Engineer: The target is a bacterial cysteine synthase: MPSWVVMSAGTGGTSATIGRYIRCQGYDTQLMVVDPQNSVFLDYWQSRDAGLRSPVGSKIEGIGRPRVEPSFIPDVVDEMLRVPDAASVATAHWLETQLGRKVGASTGTNMWGALQLAVRMREAGKTGSIVTLLCDSGERYLDTYYNAGWVQANIGDIAPWKTQIAGMLK

The starting nanobody, numbered sequentially along its chain, is: QVQLAESGGGLVQPGGSLRLSCSASGGFDDIYVDGWYRQAPGKQRELVASIDELIRPYTNYADSVKGRFTISRDNVEKRVYLEMNNLKPEDTAVYYCNALTVSGAYWGQGTQVTVSS

Predicted starting complex, target first:
């Protein structure tokens, strides 16, 4: 069993299922759920306020919600991390250089969280494995996440985020 | 919205020292990463040093400055410092501070550092 599972949440159903399974089996595996900008899941996990709303939705397709979803179960989530949209897109671009194919921005969100955990474990001298999800093919996003003009206009400057990823891997 | 201001640049002889300071004001977002970049004439902007607050202070340095430069952060005063020692002519550049936040990447206006014999 891995030390960590890192994933994001759309409805929250998958994280609820995985988190319940880990606890039912008594595994030591920890569950991190990463949450994008304009999603209320992290805020709900912290406050337990089911009335939370965001005036806009997530720019990272398939994850995050502007309102609390009943399927999302905060009690089975060990840790959460807010991930800026620019970090998600930068990490998806980095993953392309590693995998040889494009991935969706939500995979970038997941992998940003996994990289943060990897740095934490390295600095603590701990060993173990981190499992995350490879979500969509990036071929659907040639005009958006993989289009420089669209990224600049809708996400912002991702270059310094790519620089941080390179630094983490040293 | 975060606003950044650099200070501490100037003219110094080779082997000398300078301390750059960056102050942050405004904005409601916490800063994830503070950085110092530099750009010499005709060259691309490059990372000099960064400090990450996500886990514990985690610093990263360009190979060309390791052992000579030190980045540090004062969280109470919201200031980031770059101590530059044993300066060389190739360190001549405009130095920019940078903050990475949830809402975006922010940059200062830059401060000139000139190392000349």
């Amino acid at each position: 069993m891995p030390s960590w599972v890192v994933m994001s949440a759309g409805t929250g159903g998958t994280s609820a299922t995985i988190g319940r399974y880990i606890r039912c089996q008594g595994y030591d595996t920890q569950l991190m759920v990463v949450d994008p900008q304009n999603s209320v899941f992290l805020d709900y996990w912290q406050s337990r306020d089911a009335g939370l709303r965001s005036p806009v939705g997530s720019k990272i397709e398939g994850i995050g919600r502007p309102r609390v979803e009943p399927s999302f179960i905060p009690d089975v989530v060990d840790e959460m991390l807010r991930v800026p949209d620019a970090a998600s897109v930068a990490t998806a671009h980095w993953l392309e250089t590693q995998l040889g194919r494009k991935v969706g921005a939500s995979t970038g969100t997941n992998m940003w969280g996994a990289l943060q955990l990897a740095v934490r474990m390295r600095e603590a001298g701990k060993t173990g494995s981190i499992v995350t999800l490879l979500c969509d093919s990036g071929e659907r996003y040639l005009d958006t996440y993989y289009n420089a003009g669209w990224v600049q206009a809708n996400i912002g400057d991702i270059a310094p985020w790519k620089t941080q990823i390179a630094g983490m891997l040293k | 919205q975060v606003q950044l201001a650099e200070s501490g640049g100037g003219l110094v002889q080779p082997g000398g020292s300078l301390r750059l300071s960056c102050s942050a004001s405004g904005g409601f977002d916490d800063i994830y990463v503070d950085g110092w970049y530099r750009q010499a004439p005709g060259k691309q902007r490059e990372l000099v040093a960064s400090i990450d607050e996500l886990i514990r202070p985690y610093t990263n340095y360009a190979d060309s400055v390791k052992g000579r430069f030190t980045i540090s952060r004062d969280n109470v005063e919201k200031r980031v410092y770059l101590e530059m020692n044993n300066l060389k002519p190739e360190d001549t550049a405009v130095y920019y501070c940078n903050a990475l936040t949830v809402s975006g990447a922010y940059w200062g206006q830059g401060t000139q550092v000139t190392v000349s014999s």

Analyst: All structures and changes in binding described here are computed, not measured.

Engineer: What does D29→S + V33→I + I55→L do to the nanobody?

Analyst: The modelled interaction gets much stronger, making this the parent. In CDR1, position 29 has no lasting contact either way, while the larger I33 keeps the target's Q164 and adds W112. In CDR2, L55 retains the target's R120 and trades Q116 for M32 and L81. Binder Y32 also gains a hydrogen bond to target W112. Better hydrophobic packing may help, but no single substitution can be credited.

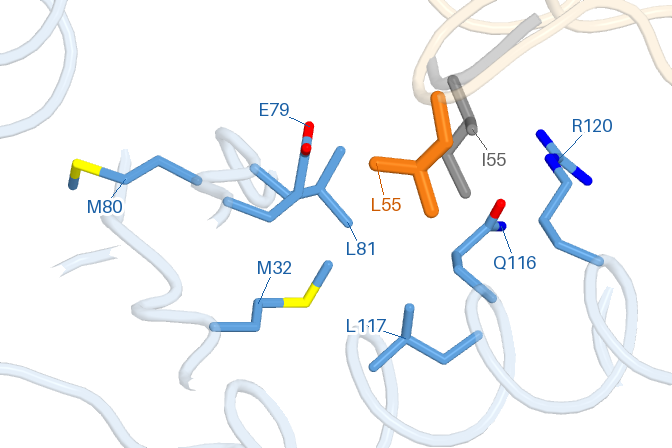
I55→L near target M32, L81, Q116 and R120, with the old binder overlaid on the new pose; old side chains are gray, new ones orange and target residues blue. Here and below, any dashes link polar atoms that lie close in one sampled model; only those that persist from model to model count as bonds in the text.

Engineer: And P57→G + V102→L?

Analyst: It comes out ahead in the prediction, and both are carried forward. CDR3's L102 keeps valine's packing and backbone hydrogen bond with target Q37, and its longer side chain also reaches R82 and P84. Position 57 makes no steady contact, but glycine may let CDR2 resettle. Binder L55 exchanges target M32 for V119, binder R56 leaves R120, and binder Y58 gains a hydrogen bond to R122.

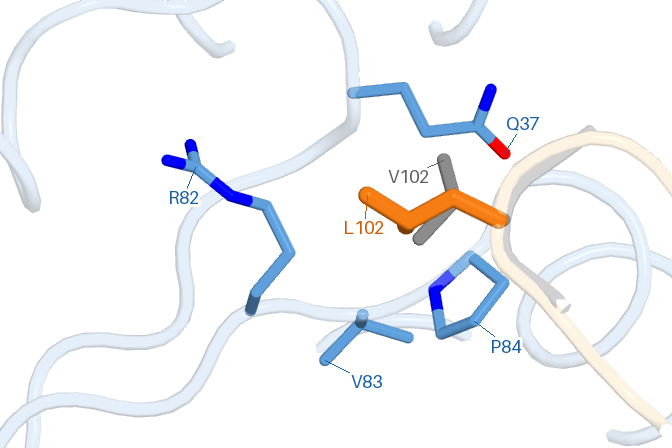
V102→L beside target Q37, R82, V83 and P84.

Engineer: How does D52→E + A105→G fare?

Analyst: It is a far poorer predicted binder, with no reliable pose, so the parent stays. CDR2's D52 hydrogen-bonds to target Q116, and CDR3's A105 grazes D157 and P160. A longer acid might fit badly, or glycine might loosen the loop.

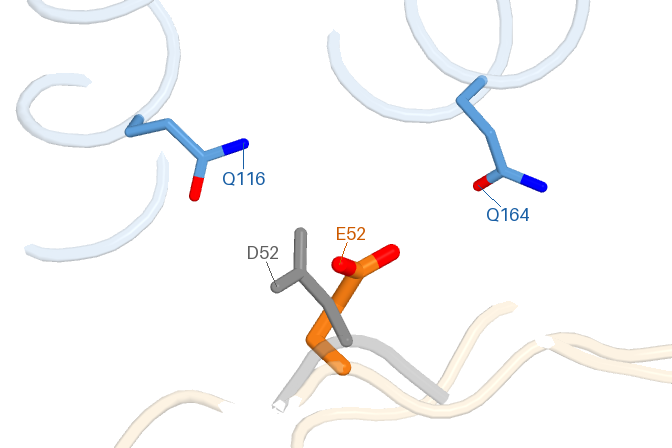
D52→E overlaid on the parent's pose, with target Q116 and Q164.

Engineer: What about S50→W + L100→G?

Analyst: The pair is expected to reduce affinity sharply, and the binder cannot be placed with confidence. The parent's S50, in CDR2, hydrogen-bonds to target Q164, while CDR3's L100 rests against P160, W161 and Q164. Tryptophan may crowd the first site, and glycine leaves no side chain for the second.

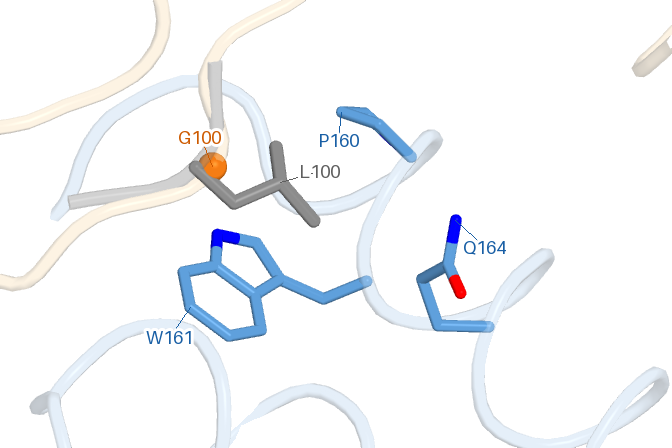
L100→G overlaid on the parent's pose, with target P160, W161 and Q164.

Engineer: Next is L54→Y + L100→P.

Analyst: That falls far behind in the prediction, leaving the pose uncertain. CDR2's L54 only brushes target L81 and Q116, so L100's packing may be the greater loss. Proline also constrains the backbone, though this round cannot separate the causes.

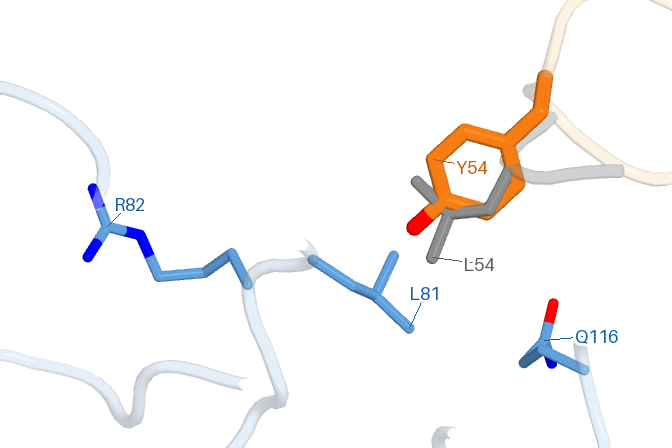
L54→Y overlaid on the parent's pose, with target L81, R82 and Q116.

Engineer: What happens with I33→S?

Analyst: Predicted binding is essentially unchanged, and the parent keeps isoleucine. Serine replaces packing against target W112 and Q164 with a hydrogen bond to Q164. Binder D52 also bonds to that glutamine, while binder S50 lets go. The new polar contacts may offset what is lost.

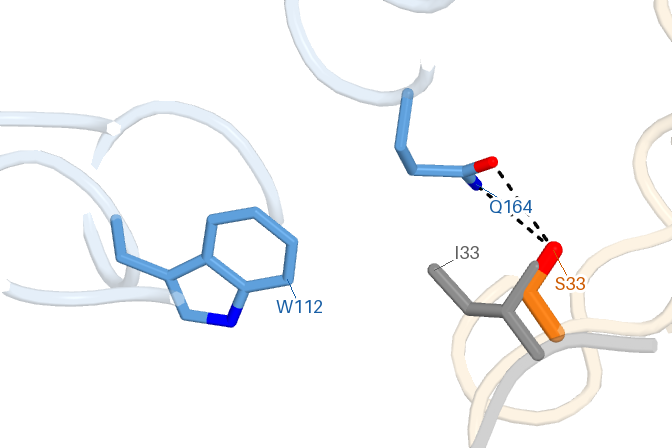
I33→S beside target W112 and Q164.

Engineer: And T101→M, in CDR3?

Analyst: The modelled interaction gets much weaker, with no dependable pose. Threonine only skims target P84 and W161, so the contacts don't explain this. Its branched side chain may help shape the loop.

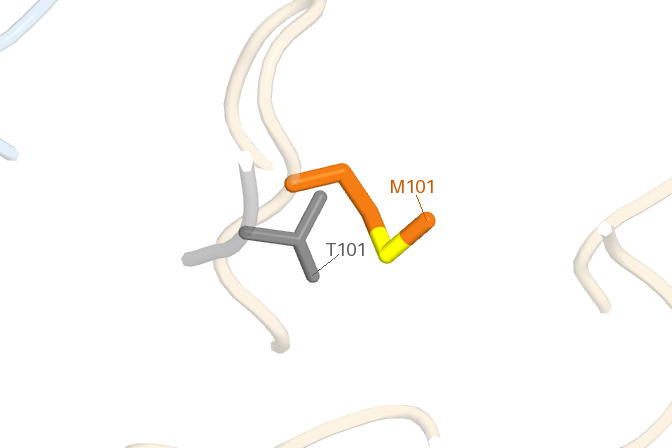
T101→M overlaid on the parent's pose, with no target residue close enough to draw.

Engineer: How about L55→P?

Analyst: This is expected to be a much weaker binder, and its placement is unresolved. Leucine lies against target Q116 and V119, on a helix. Proline probably cannot reach as far and may distort CDR2.

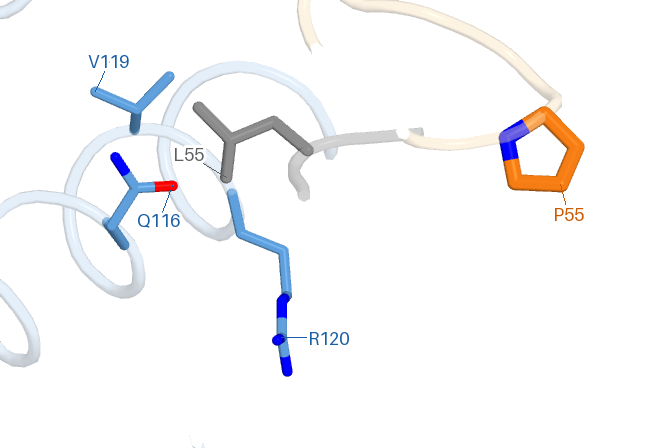
L55→P overlaid on the parent's pose, with target Q116, V119 and R120.

Engineer: What does L100→Y do?

Analyst: It comes out far behind in the prediction, without a trustworthy pose. This isolates position 100. Leucine's fit against target P160, W161 and Q164 seems to depend on shape, which a larger, flat ring may not match.

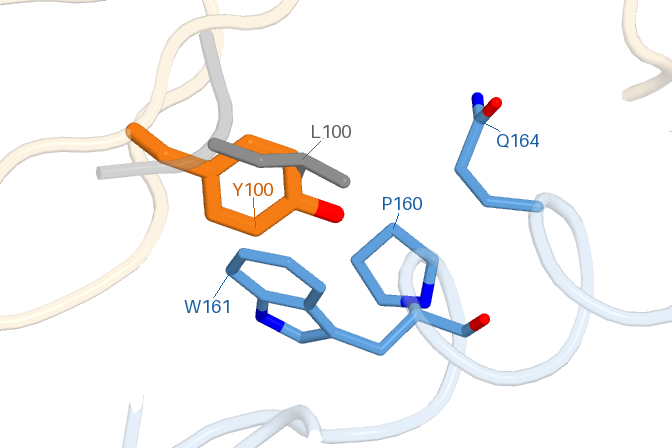
L100→Y overlaid on the parent's pose, with target P160, W161 and Q164.

Engineer: And S50→H?

Analyst: Predicted affinity drops steeply, and no clear pose emerges. Histidine can form hydrogen bonds, but the space beside target Q164 may only accommodate something as small as serine.

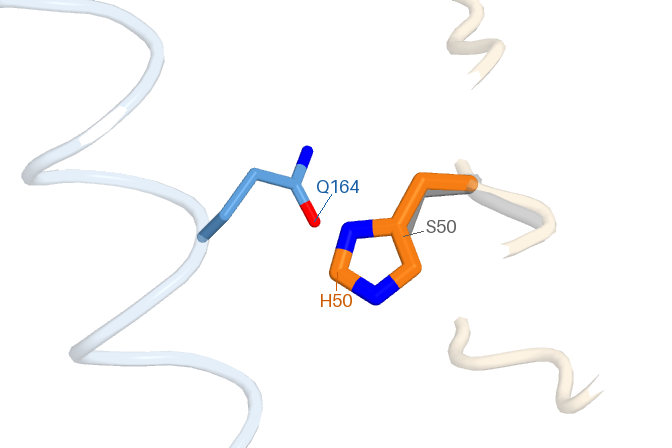
S50→H overlaid on the parent's pose, with target Q164.

Engineer: Next is L54→V + L102→M + A105→Y.

Analyst: Together they make a much poorer predicted binder with no settled pose. Methionine may disturb L102's fit against target Q37, R82 and P84, and tyrosine adds bulk near D157 and P160. Valine shortens a side chain with little contact. Any could contribute.

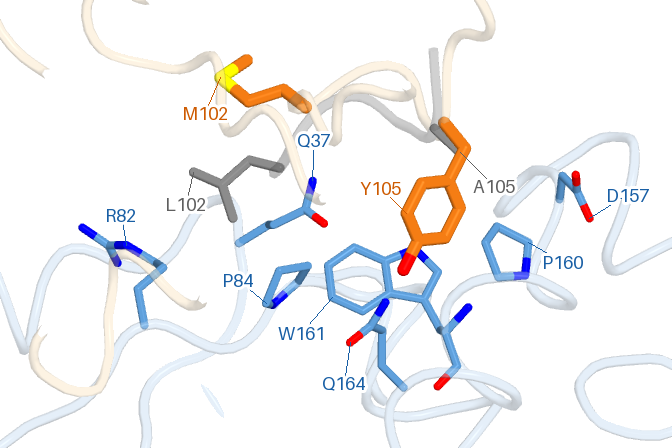
L102→M and A105→Y overlaid on the parent's pose, with target Q37, R82, P84, D157, P160, W161 and Q164.

Engineer: What about I33→V + L55→I + L100→Q?

Analyst: The modelled interaction weakens greatly, and the binder's position is uncertain. The first two restore starting residues, altering side chains that meet target W112 and Q164, and Q116 and V119, respectively. Glutamine puts a polar amide against the target's nonpolar P160 and W161, a plausible but unisolated cause.

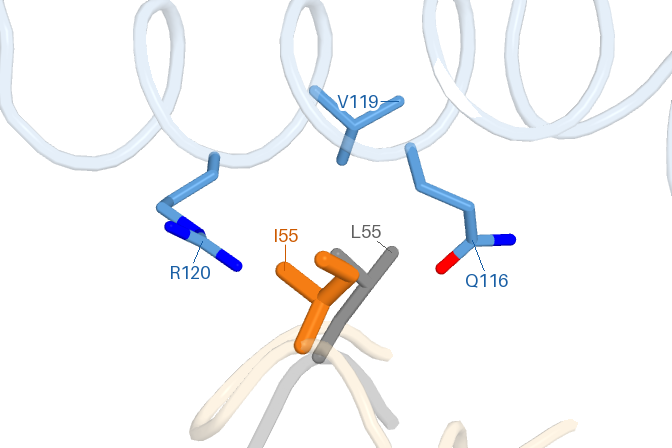
L55→I overlaid on the parent's pose, with target Q116, V119 and R120.

Engineer: How does Y32→F + S50→E fare?

Analyst: It is expected to reduce affinity greatly, and yields no convincing pose. Phenylalanine keeps the ring that meets target P84 but lacks the hydroxyl. Glutamate brings length and charge beside target Q164. Crowding there would fit the other position 50 variants, though Y32→F may matter too.

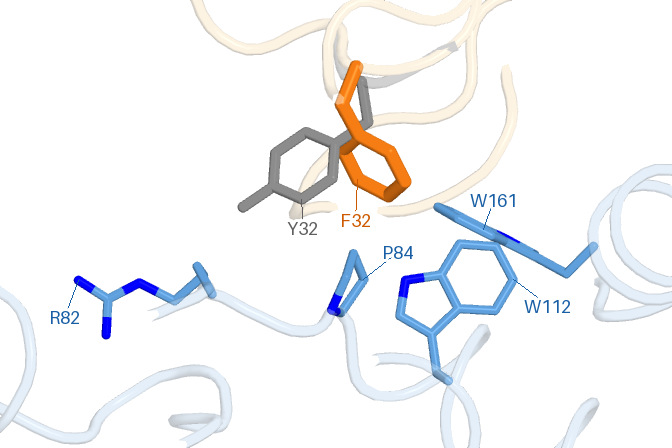
Y32→F overlaid on the parent's pose, with target R82, P84, W112 and W161.

Engineer: And D52→N?

Analyst: It is expected to enhance affinity and joins the parent. Aspartate's hydrogen bond to target Q116 gives way to light contact with Q116 and M168, and binder N60 loses target G167. Those changes don't explain the gain. Perhaps a neutral amide is cheaper to shield from water than a charged acid.

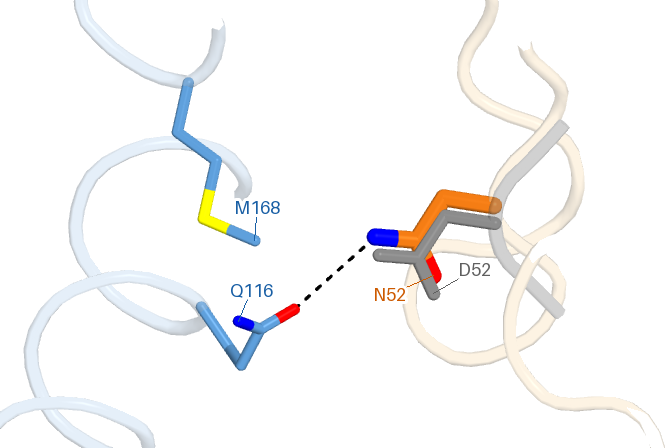
D52→N beside target Q116 and M168.

Engineer: What does G104→P do?

Analyst: It lands far behind in the prediction, in a different pose. CDR3's glycine just grazes target W161, whereas proline lies against R120 in the new arrangement. The parent's loop may need a backbone shape that proline cannot adopt.

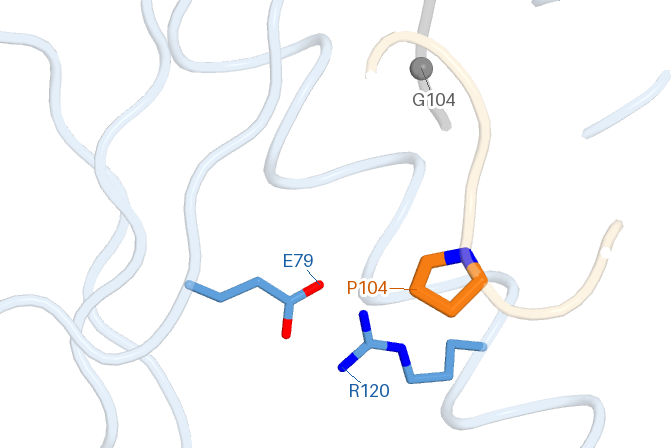
G104→P near target E79 and R120, with the old binder overlaid on the new pose.

Engineer: And L100→Y + A105→W?

Analyst: That is expected to be a far weaker binder, with no credible pose. Tyrosine again replaces the leucine against target P160, W161 and Q164, while tryptophan adds bulk where alanine brushes D157, P160 and W161. L100→Y already causes a large predicted loss alone, so tryptophan's own effect is unknown.

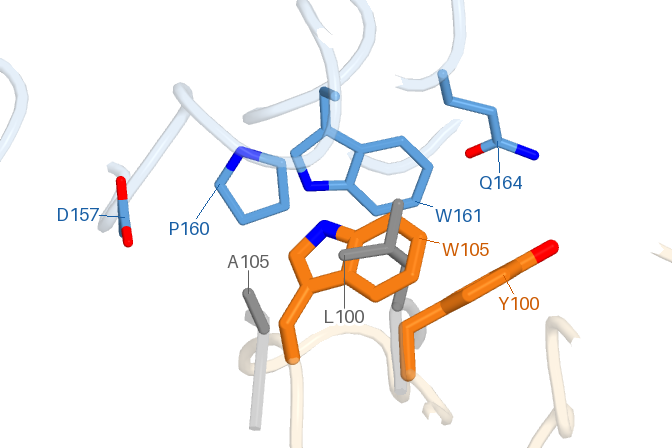
L100→Y and A105→W with target D157, P160, W161 and Q164.

Engineer: Which design is best overall?

Analyst: The one carrying D29→S + V33→I + D52→N + I55→L + P57→G + V102→L. It has a confidently modelled interface and is a far better predicted binder than the start: QVQLAESGGGLVQPGGSLRLSCSASGGFSDIYIDGWYRQAPGKQRELVASINELLRGYTNYADSVKGRFTISRDNVEKRVYLEMNNLKPEDTAVYYCNALTLSGAYWGQGTQVTVSS

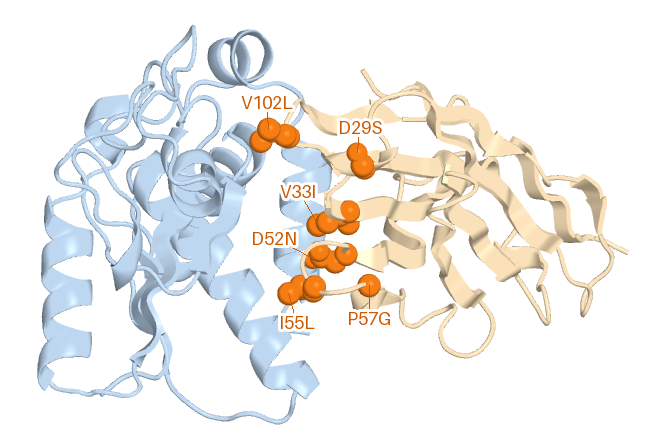
The whole final complex, with the target pale blue, the binder pale orange and side chains that differ from the start as orange spheres.

Engineer: So what does this target want from a binder?

Analyst: The predictions favor leucines at binder position 100, against target P160, W161 and Q164; at 55, against Q116, V119 and R120; and at 102, against Q37, R82 and P84. Around them, binder Y32 meets target P84, and binder Y58 meets V119 and E123 while hydrogen-bonding to R122. Framework Y37 and L47 cover target T163, and framework W107 meets P160.

Near target Q164, they favor a small hydrogen-bonding serine at binder 50, accept isoleucine or serine at 33, and prefer neutral asparagine to aspartate at 52. They argue against tyrosine at 100, larger residues at 50, methionine at 101, and proline at 55 or 104. The other unfavorable substitutions appear only in combinations, so their individual effects remain open.